# Nanobody mutations against the Toprim domain of DNA topoisomerase 1

The target is the Toprim domain of DNA topoisomerase 1 from *Pyrococcus furiosus*, and the binder is a nanobody, numbered sequentially along the chain shown.

Target sequence: MILVIAEKPNVARKIAMALAEVKPIKKTLFGVPYYELIRDGKRLIVASAVGHLYGLAPKNDFFGYPIFDVEWVPVYIAEKGKEYAKDYIKLLSVLSKRVREFIVACDYDTEGEVIGYTALKYACGVDPGVAKRMKFSALTK

Starting nanobody: QVQLQESGGGLVQPGGSLRLSCAASGSVDSIIFMGWYRQPPGKQREWVATIFPAGYTYYADSVKGRFAISRDNAKNTVYLQMNDLKPEDTAVYYCNADSEDGDSWGQGTQVTVSS

Everything below is computed, not measured: the structures come from a prediction model, and so does each verdict on whether a mutation helped.

## Round 1: F33W + F52I

Phe33, in CDR1, lay against the target's Lys86 and Lys90, two lysines on one helix. Phe52, in CDR2, touched the target's Pro74. This round enlarged the first side chain to tryptophan and trimmed the second to isoleucine.

The predicted interaction between the target and the F33W + F52I variant suffered badly, and the starting design remained the parent. The model could not place the variant reliably, so its new contacts can't be read. A bulkier ring at 33 may have been too large for the space, but the paired change leaves that open.

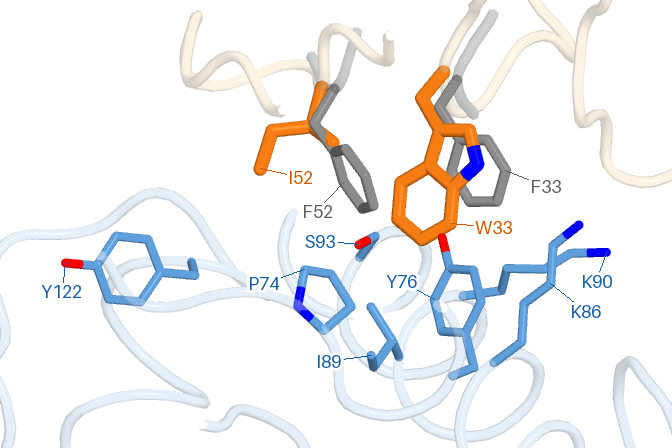
F33W and F52I, old side chains in gray and new ones in orange, near the target's Pro74, Tyr76, Lys86, Ile89, Lys90, Ser93 and Tyr122 in blue. Here and below, any dashes link polar atoms that lie close in one sampled model; a bond that most other predictions lack is treated as absent in the text.

## Round 2: F33I + D101Y

Position 33 changed again, this time from phenylalanine to the smaller, branched isoleucine. Its partner was Asp101 in CDR3, which had no steady contact with the target.

Modeling suggested that, upon F33I + D101Y, the binder gained affinity for the target. Both mutations were carried forward into a new parent. Ile33 kept its contact with the target's Lys90 but lost the one with Lys86, Tyr101 still touched nothing steadily, and the binder's Phe52 now also reached the target's Tyr76. A smaller residue at 33 may have let the neighboring loop settle closer, though the two mutations were never separated.

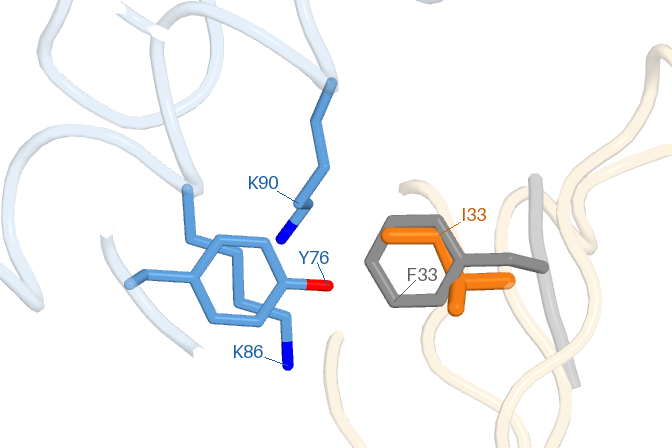
F33I beside the target's Tyr76, Lys86 and Lys90.

## Round 3: Y56H + Y58N

Both mutations fell in CDR2. The binder's Tyr56 packed on the target's Tyr122, while its Tyr58 covered the target's Val73, Pro74 and Ile77. Histidine and asparagine are smaller and less greasy.

The sequence containing Y56H + Y58N was predicted to bind the target much more loosely, so the parent was kept. No dependable pose came out of the model. The likely reason is lost aromatic surface over a largely hydrophobic patch, with no way to tell which tyrosine mattered more.

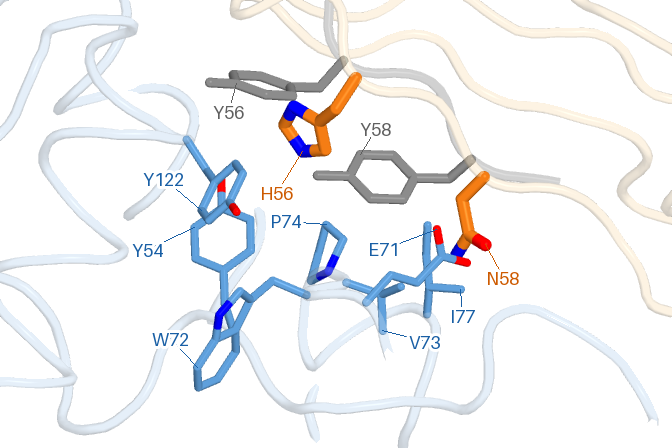
Y56H and Y58N near the target's Tyr54, Glu71, Trp72, Val73, Pro74, Ile77 and Tyr122.

## Round 4: V28T + A54G

Val28, in CDR1, had no steady contact with the target. Ala54, in CDR2, just grazed the target's Gly125. The mutations made the first residue more polar and removed the second one's methyl group.

V28T + A54G probably impaired binding, according to the model, and neither mutation was kept. Thr28 remained without a steady contact, and Gly54 lost the slight one that alanine had. That is a small change for a clear drop. Glycine's extra flexibility in the loop may have contributed, but the contacts alone don't settle it.

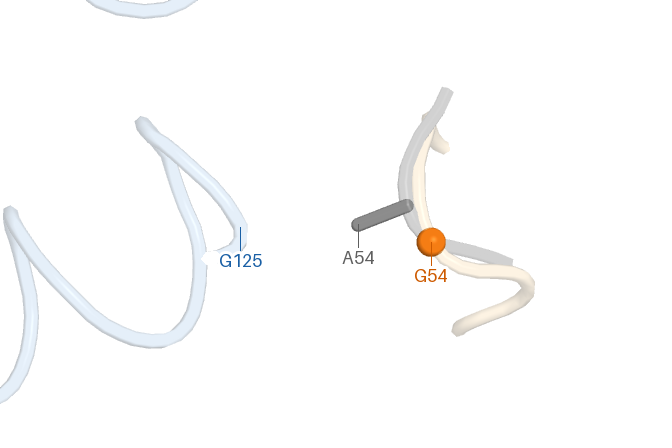
A54G next to the target's Gly125.

## Round 5: T50L + A54G

A54G returned with a different partner. Thr50, at the start of CDR2, made no steady contact with the target; leucine is larger and hydrophobic.

The predicted effect of T50L + A54G was unfavorable for binding, and the parent stayed in place. Leu50 did pick up a new contact with the target's Ile77, a sensible greasy match, while Gly54 again touched nothing. Since the leucine gained contact, the glycine is the more natural suspect, but this pair can't prove it.

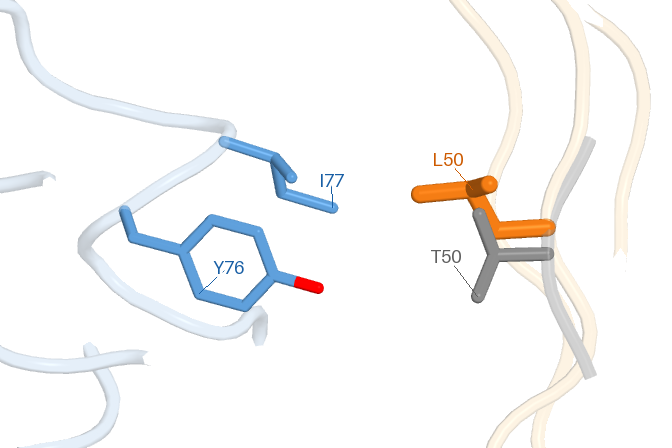
T50L beside the target's Tyr76 and Ile77.

## Round 6: F52V + Y58F

In the parent, the binder's Phe52 rested on the target's Pro74, Tyr76 and Ile89, and Tyr58 covered Val73, Pro74 and Ile77. Valine shortened the first side chain; phenylalanine removed only the hydroxyl from the second.

The predicted effect of F52V + Y58F on binding was strongly negative, so both were dropped. With no trustworthy pose, the new contacts are unknown. Valine offers less surface than phenylalanine, and the lost hydroxyl could also have counted; either loss, or both, might lie behind the result.

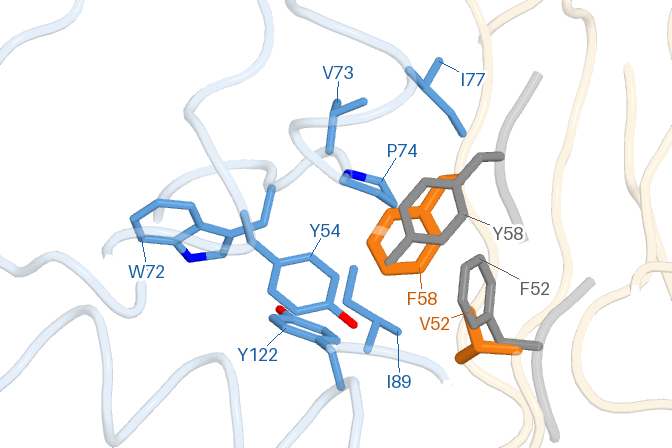
F52V and Y58F near the target's Tyr54, Trp72, Val73, Pro74, Ile77, Ile89 and Tyr122.

## Round 7: F52R + Y56E

Here two aromatic CDR2 residues became charged: Phe52, over the target's Pro74, Tyr76 and Ile89, and Tyr56, against the target's Tyr122.

The interaction between the target and the F52R + Y56E variant was predicted to suffer severely, leaving the parent unchanged. The model again gave no pose worth interpreting. Charged groups are costly to bury among aromatic and aliphatic neighbors, which plausibly explains the loss.

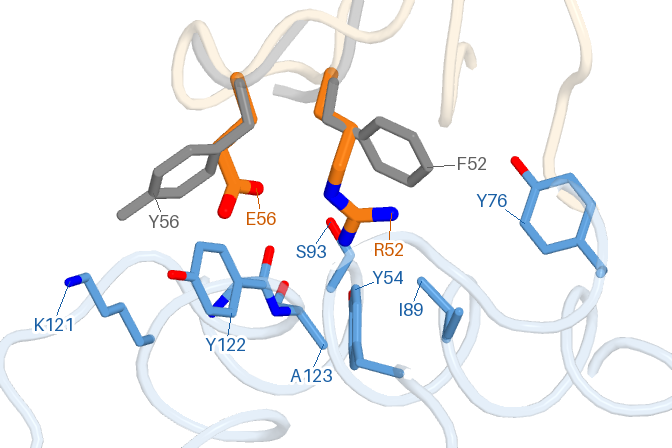
F52R and Y56E, laid onto the earlier design's pose, near the target's Tyr54, Tyr76, Ile89, Ser93, Lys121, Tyr122 and Ala123.

## Round 8: P53H + E100F

Pro53, in CDR2, brushed the target's Ser93. Glu100, in CDR3, touched the target's Phe30 and Val94. The variant carried histidine and phenylalanine there.

Modeling suggested that, upon P53H + E100F, the binder lost affinity for the target, and the parent was retained. His53 gained a contact with the target's Lys97, while Phe100 kept Val94 and exchanged Phe30 for Leu29. Contact was not lacking, then. Removing a negative charge near a lysine-rich surface may have hurt, but that is only one possible reading.

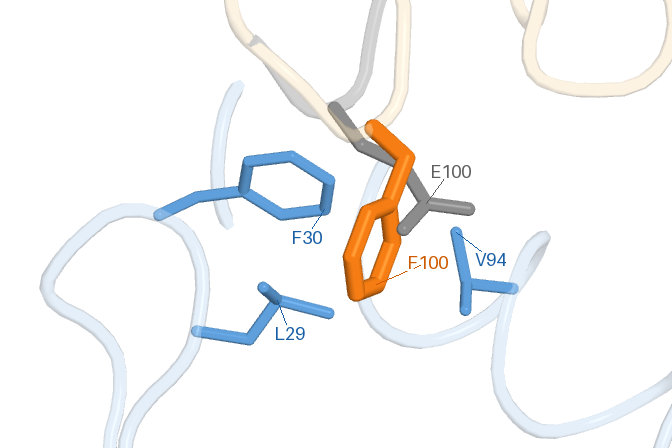
E100F beside the target's Leu29, Phe30 and Val94.

## Round 9: I32M + P53Y

Ile32, in CDR1, packed on the target's Phe30, Lys90 and Val94. It became methionine, longer and more flexible, while Pro53, still only grazing Ser93, became tyrosine.

The sequence containing I32M + P53Y was predicted to bind the target with about the same tightness. With no gain, the parent was not replaced. Met32 kept Val94 but swapped Phe30 and Lys90 for Ser93 and Lys97, and Tyr53 also reached Lys97. Contacts lost and gained may simply have balanced out, as one hydrophobic side chain stood in for another at 32.

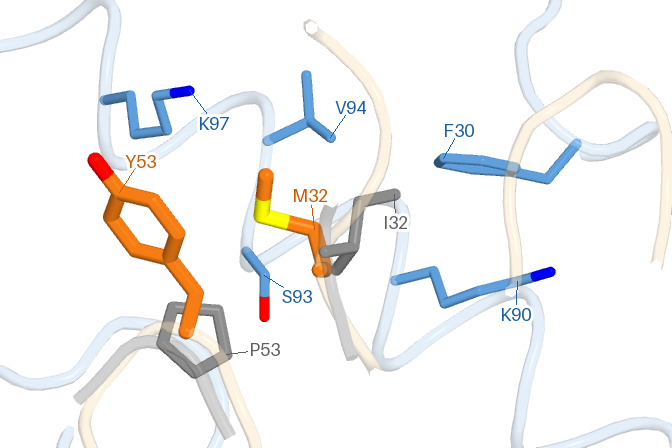
I32M and P53Y near the target's Phe30, Lys90, Ser93, Val94 and Lys97.

## Round 10: I33L + D98G

Ile33 touched the target's Lys90. Asp98, in CDR3, formed salt bridges with the target's Lys86 and Lys90. Leucine moved the branch point at 33, and glycine removed the side chain at 98 altogether.

I33L + D98G probably impaired binding by a wide margin, in the model's view, so the parent kept both original residues. No reliable pose emerged. Losing the negative charge opposite two lysines is the simplest explanation, although I33L may have added to the damage.

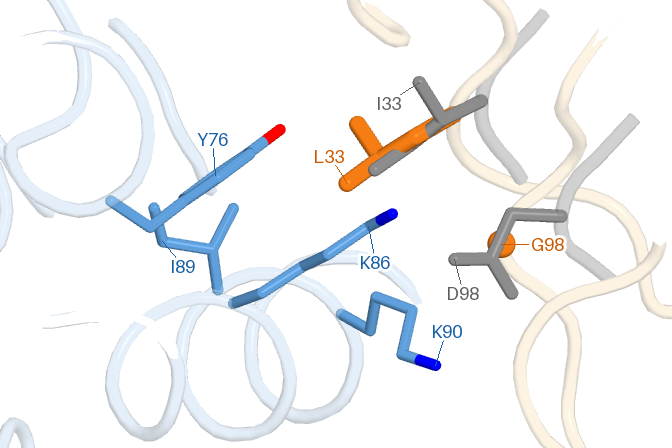
I33L and D98G near the target's Tyr76, Lys86, Ile89 and Lys90.

## Round 11: Y58S + S99W

Tyr58 still covered the target's Val73, Pro74 and Ile77. Ser99, in CDR3, made only marginal contact with Phe30 and Lys90. Serine shrank the first position, and tryptophan greatly enlarged the second.

The predicted effect of Y58S + S99W was highly unfavorable for binding, and the parent stood. The complex could not be placed with confidence. Serine cannot replace the broad ring of tyrosine over those hydrophobic residues, while a bulky tryptophan may have crowded CDR3. The two effects can't be separated.

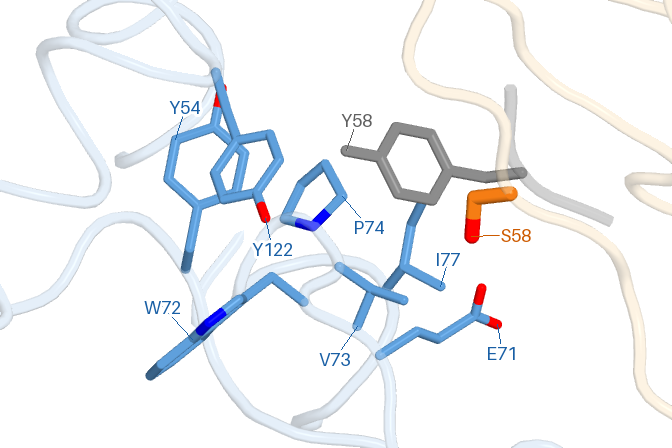
Y58S near the target's Tyr54, Glu71, Trp72, Val73, Pro74, Ile77 and Tyr122.

## Round 12: T50L + F52G

T50L came back, now beside F52G. Thr50 had no steady contact, while Phe52 lay on the target's Pro74, Tyr76 and Ile89, all of which glycine would give up.

The predicted effect of T50L + F52G on binding was positive, and both mutations joined the parent. Leu50 packed on the target's Ile77, and Gly52 touched nothing steadily. Around them, Ile33 gained Lys86 and Pro53 settled on Ile89 and Ser93, while Tyr58 gave up Ile77. Removing the large ring may have made room for these neighbors. The credit belongs to the pair.

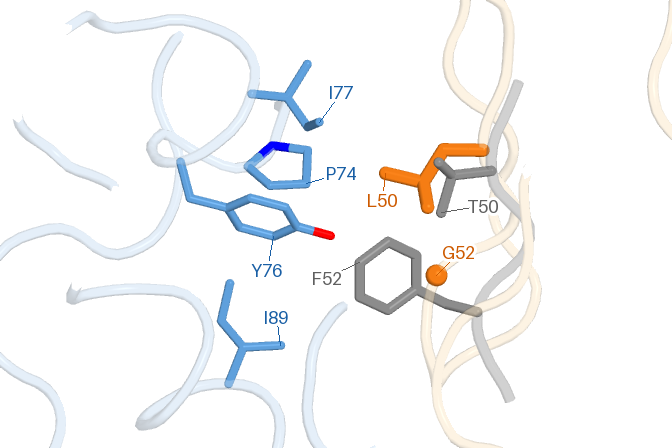
T50L and F52G near the target's Pro74, Tyr76, Ile77 and Ile89.

## Round 13: Y58K + E100F

In the new parent, Tyr58 packed on the target's Val73 and Pro74, and Glu100 on Val94. Lysine brought a positive charge to 58, and phenylalanine took one negative charge away from 100.

The interaction between the target and the Y58K + E100F variant was predicted to suffer heavily, so neither mutation was adopted. No clear pose was available. A flexible, charged lysine is a poor substitute for an aromatic ring on valine and proline, which probably accounts for at least part of the loss.

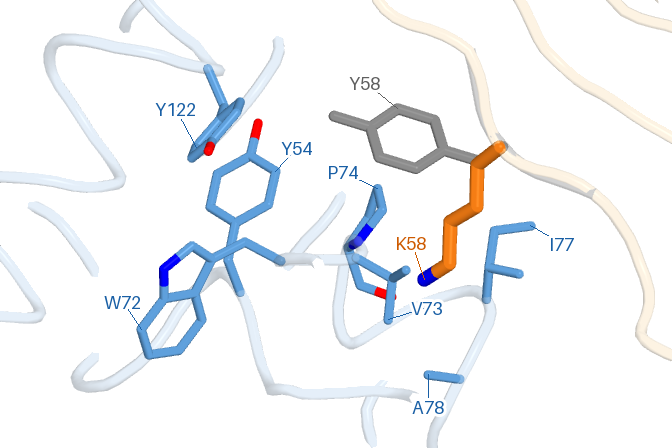
Y58K, laid onto the earlier design's pose, near the target's Tyr54, Trp72, Val73, Pro74, Ile77, Ala78 and Tyr122.

## Round 14: I33F + D98N

This round restored the original phenylalanine at 33, where isoleucine touched the target's Lys86. It also turned Asp98, salt-bridged to Lys86 and Lys90, into its uncharged relative asparagine.

Modeling suggested that, upon I33F + D98N, the binder lost much of its affinity for the target, and the parent held. Phe33 actually touched more: Tyr76, Lys86, Ile89 and Lys90. Asn98 kept a hydrogen bond to Lys90 but no salt bridge, and Ile32 lost Val94. The missing charge is a reasonable suspect, since extra contact at 33 did not compensate.

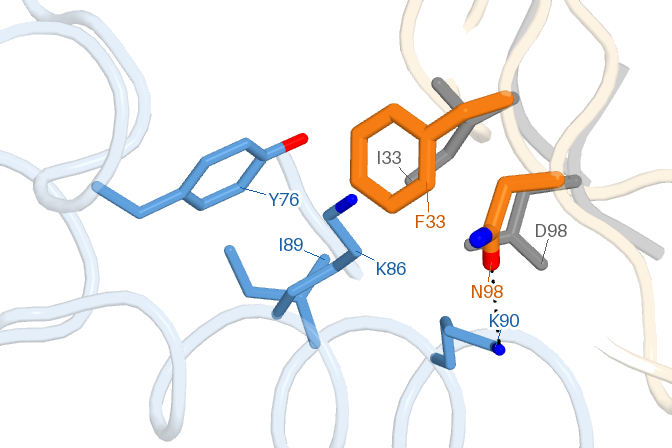
I33F and D98N near the target's Tyr76, Lys86, Ile89 and Lys90.

## Round 15: A54V + Y58F

Ala54 now packed on the target's Tyr122, and Tyr58 on Val73 and Pro74. Valine added bulk at 54; phenylalanine again removed only the hydroxyl at 58.

The sequence containing A54V + Y58F was predicted to bind the target more loosely, so the parent was unchanged. Yet Val54 added Cys124 and Gly125, Phe58 added Trp72 and Tyr122, and the binder's Lys64 formed a salt bridge with the target's Glu71. The one recorded loss was Ile32's contact with Val94. These contacts don't explain the drop; the missing hydroxyl is one possibility.

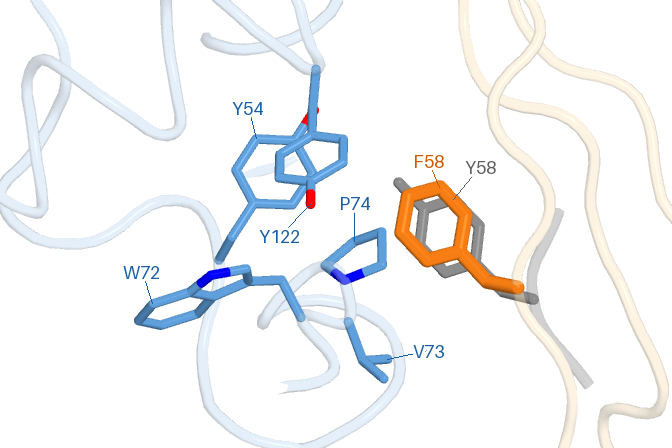
Y58F near the target's Tyr54, Trp72, Val73, Pro74 and Tyr122.

## Round 16: I33W + Y58I

Ile33, against the target's Lys86, became tryptophan. Tyr58, on Val73 and Pro74, became isoleucine, which is hydrophobic but not aromatic.

I33W + Y58I probably impaired binding severely, by the model's estimate, and the parent kept both of its residues. The pose was too uncertain to interpret. Excess bulk at 33 and a lost aromatic ring at 58 are both plausible causes.

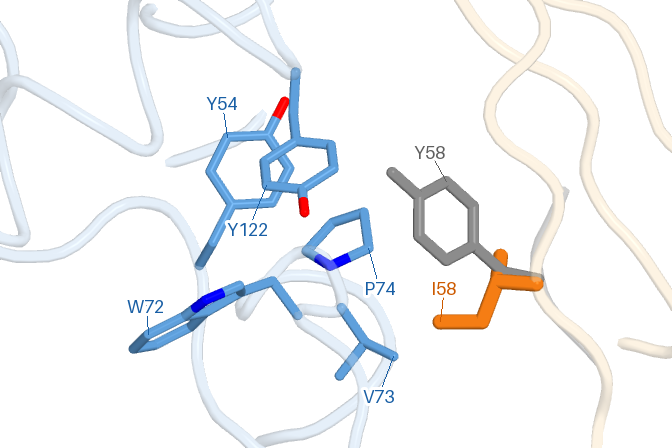
Y58I, laid onto the earlier design's pose, near the target's Tyr54, Trp72, Val73, Pro74 and Tyr122.

## Round 17: L50Q + D103Q

Leu50 packed on the target's Ile77, and Asp103, in CDR3, formed a salt bridge with Lys86. Both became glutamine, which is polar and uncharged.

The predicted effect of L50Q + D103Q was very unfavorable for binding, and the parent was left as it was. No dependable pose was found. The swap put a polar group against isoleucine and took a negative charge away from lysine, so either change could have done harm.

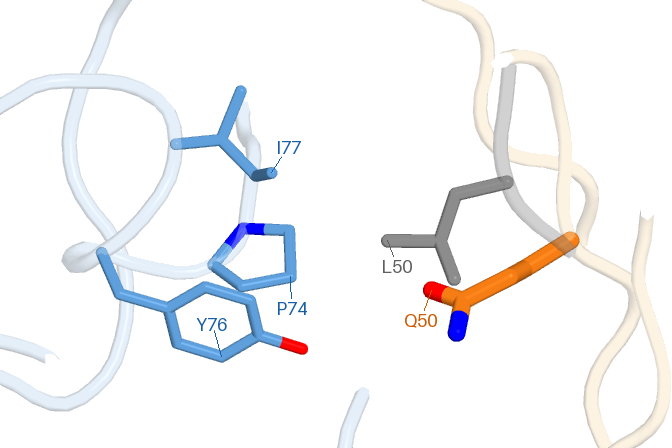
L50Q near the target's Pro74, Tyr76 and Ile77.

## The best design

The best design was the parent set in round 12, carrying F33I, T50L, F52G and D101Y. It was predicted to bind far better than the starting nanobody, with moderate confidence in its interface.

Final nanobody: QVQLQESGGGLVQPGGSLRLSCAASGSVDSIIIMGWYRQPPGKQREWVALIGPAGYTYYADSVKGRFAISRDNAKNTVYLQMNDLKPEDTAVYYCNADSEYGDSWGQGTQVTVSS

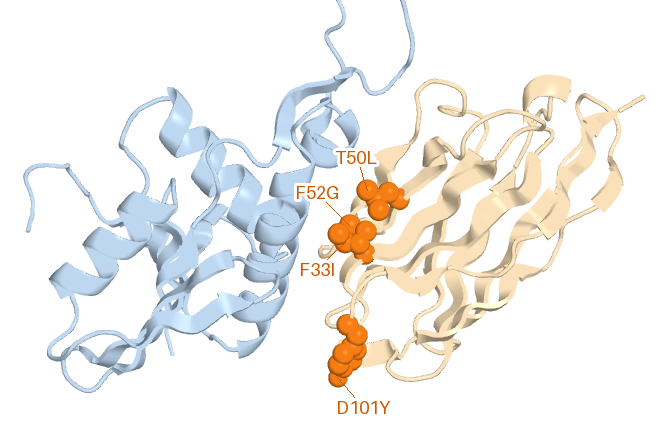
The whole final complex, with the target in pale blue, the binder in pale orange and the side chains that differ from the start as orange spheres.

## What this target wants from a binder

The predictions favor a binder that matches two kinds of surface. The first is the target's lysine-bearing helix, where Lys86 and Lys90 call for negative charge. Asp98 and Asp103 supply it, and every variant that neutralized either one fared much worse, though always alongside another mutation. Glu100, near Val94, also seems better kept than replaced by phenylalanine.

The second is the greasier ground around Val73, Pro74, Ile77 and Tyr122. Tyr58 is the most consistent feature here: asparagine, phenylalanine, serine, lysine and isoleucine all accompanied losses. Tyr56 likewise looks better aromatic than as histidine or glutamate. Leucine at 50 suits Ile77, but it helped only alongside F52G, not alongside A54G.

Size matters as well. Isoleucine is the favored residue at 33, where tryptophan, leucine and phenylalanine all appeared in weaker variants. At 52, glycine worked together with Leu50, while isoleucine, valine and arginine did not in their own pairings. Alanine at 54 seems preferable to glycine or valine. Positions 32 and 53 look more tolerant, since I32M + P53Y changed little, although P53H appeared in a weaker pair.

The things to avoid, then, are losing acidic groups opposite the lysines, placing charged or small polar side chains on the hydrophobic patch, and adding bulk at 33. Because mutations were always tested in pairs, these remain predicted preferences, and single mutations would be the natural way to test them.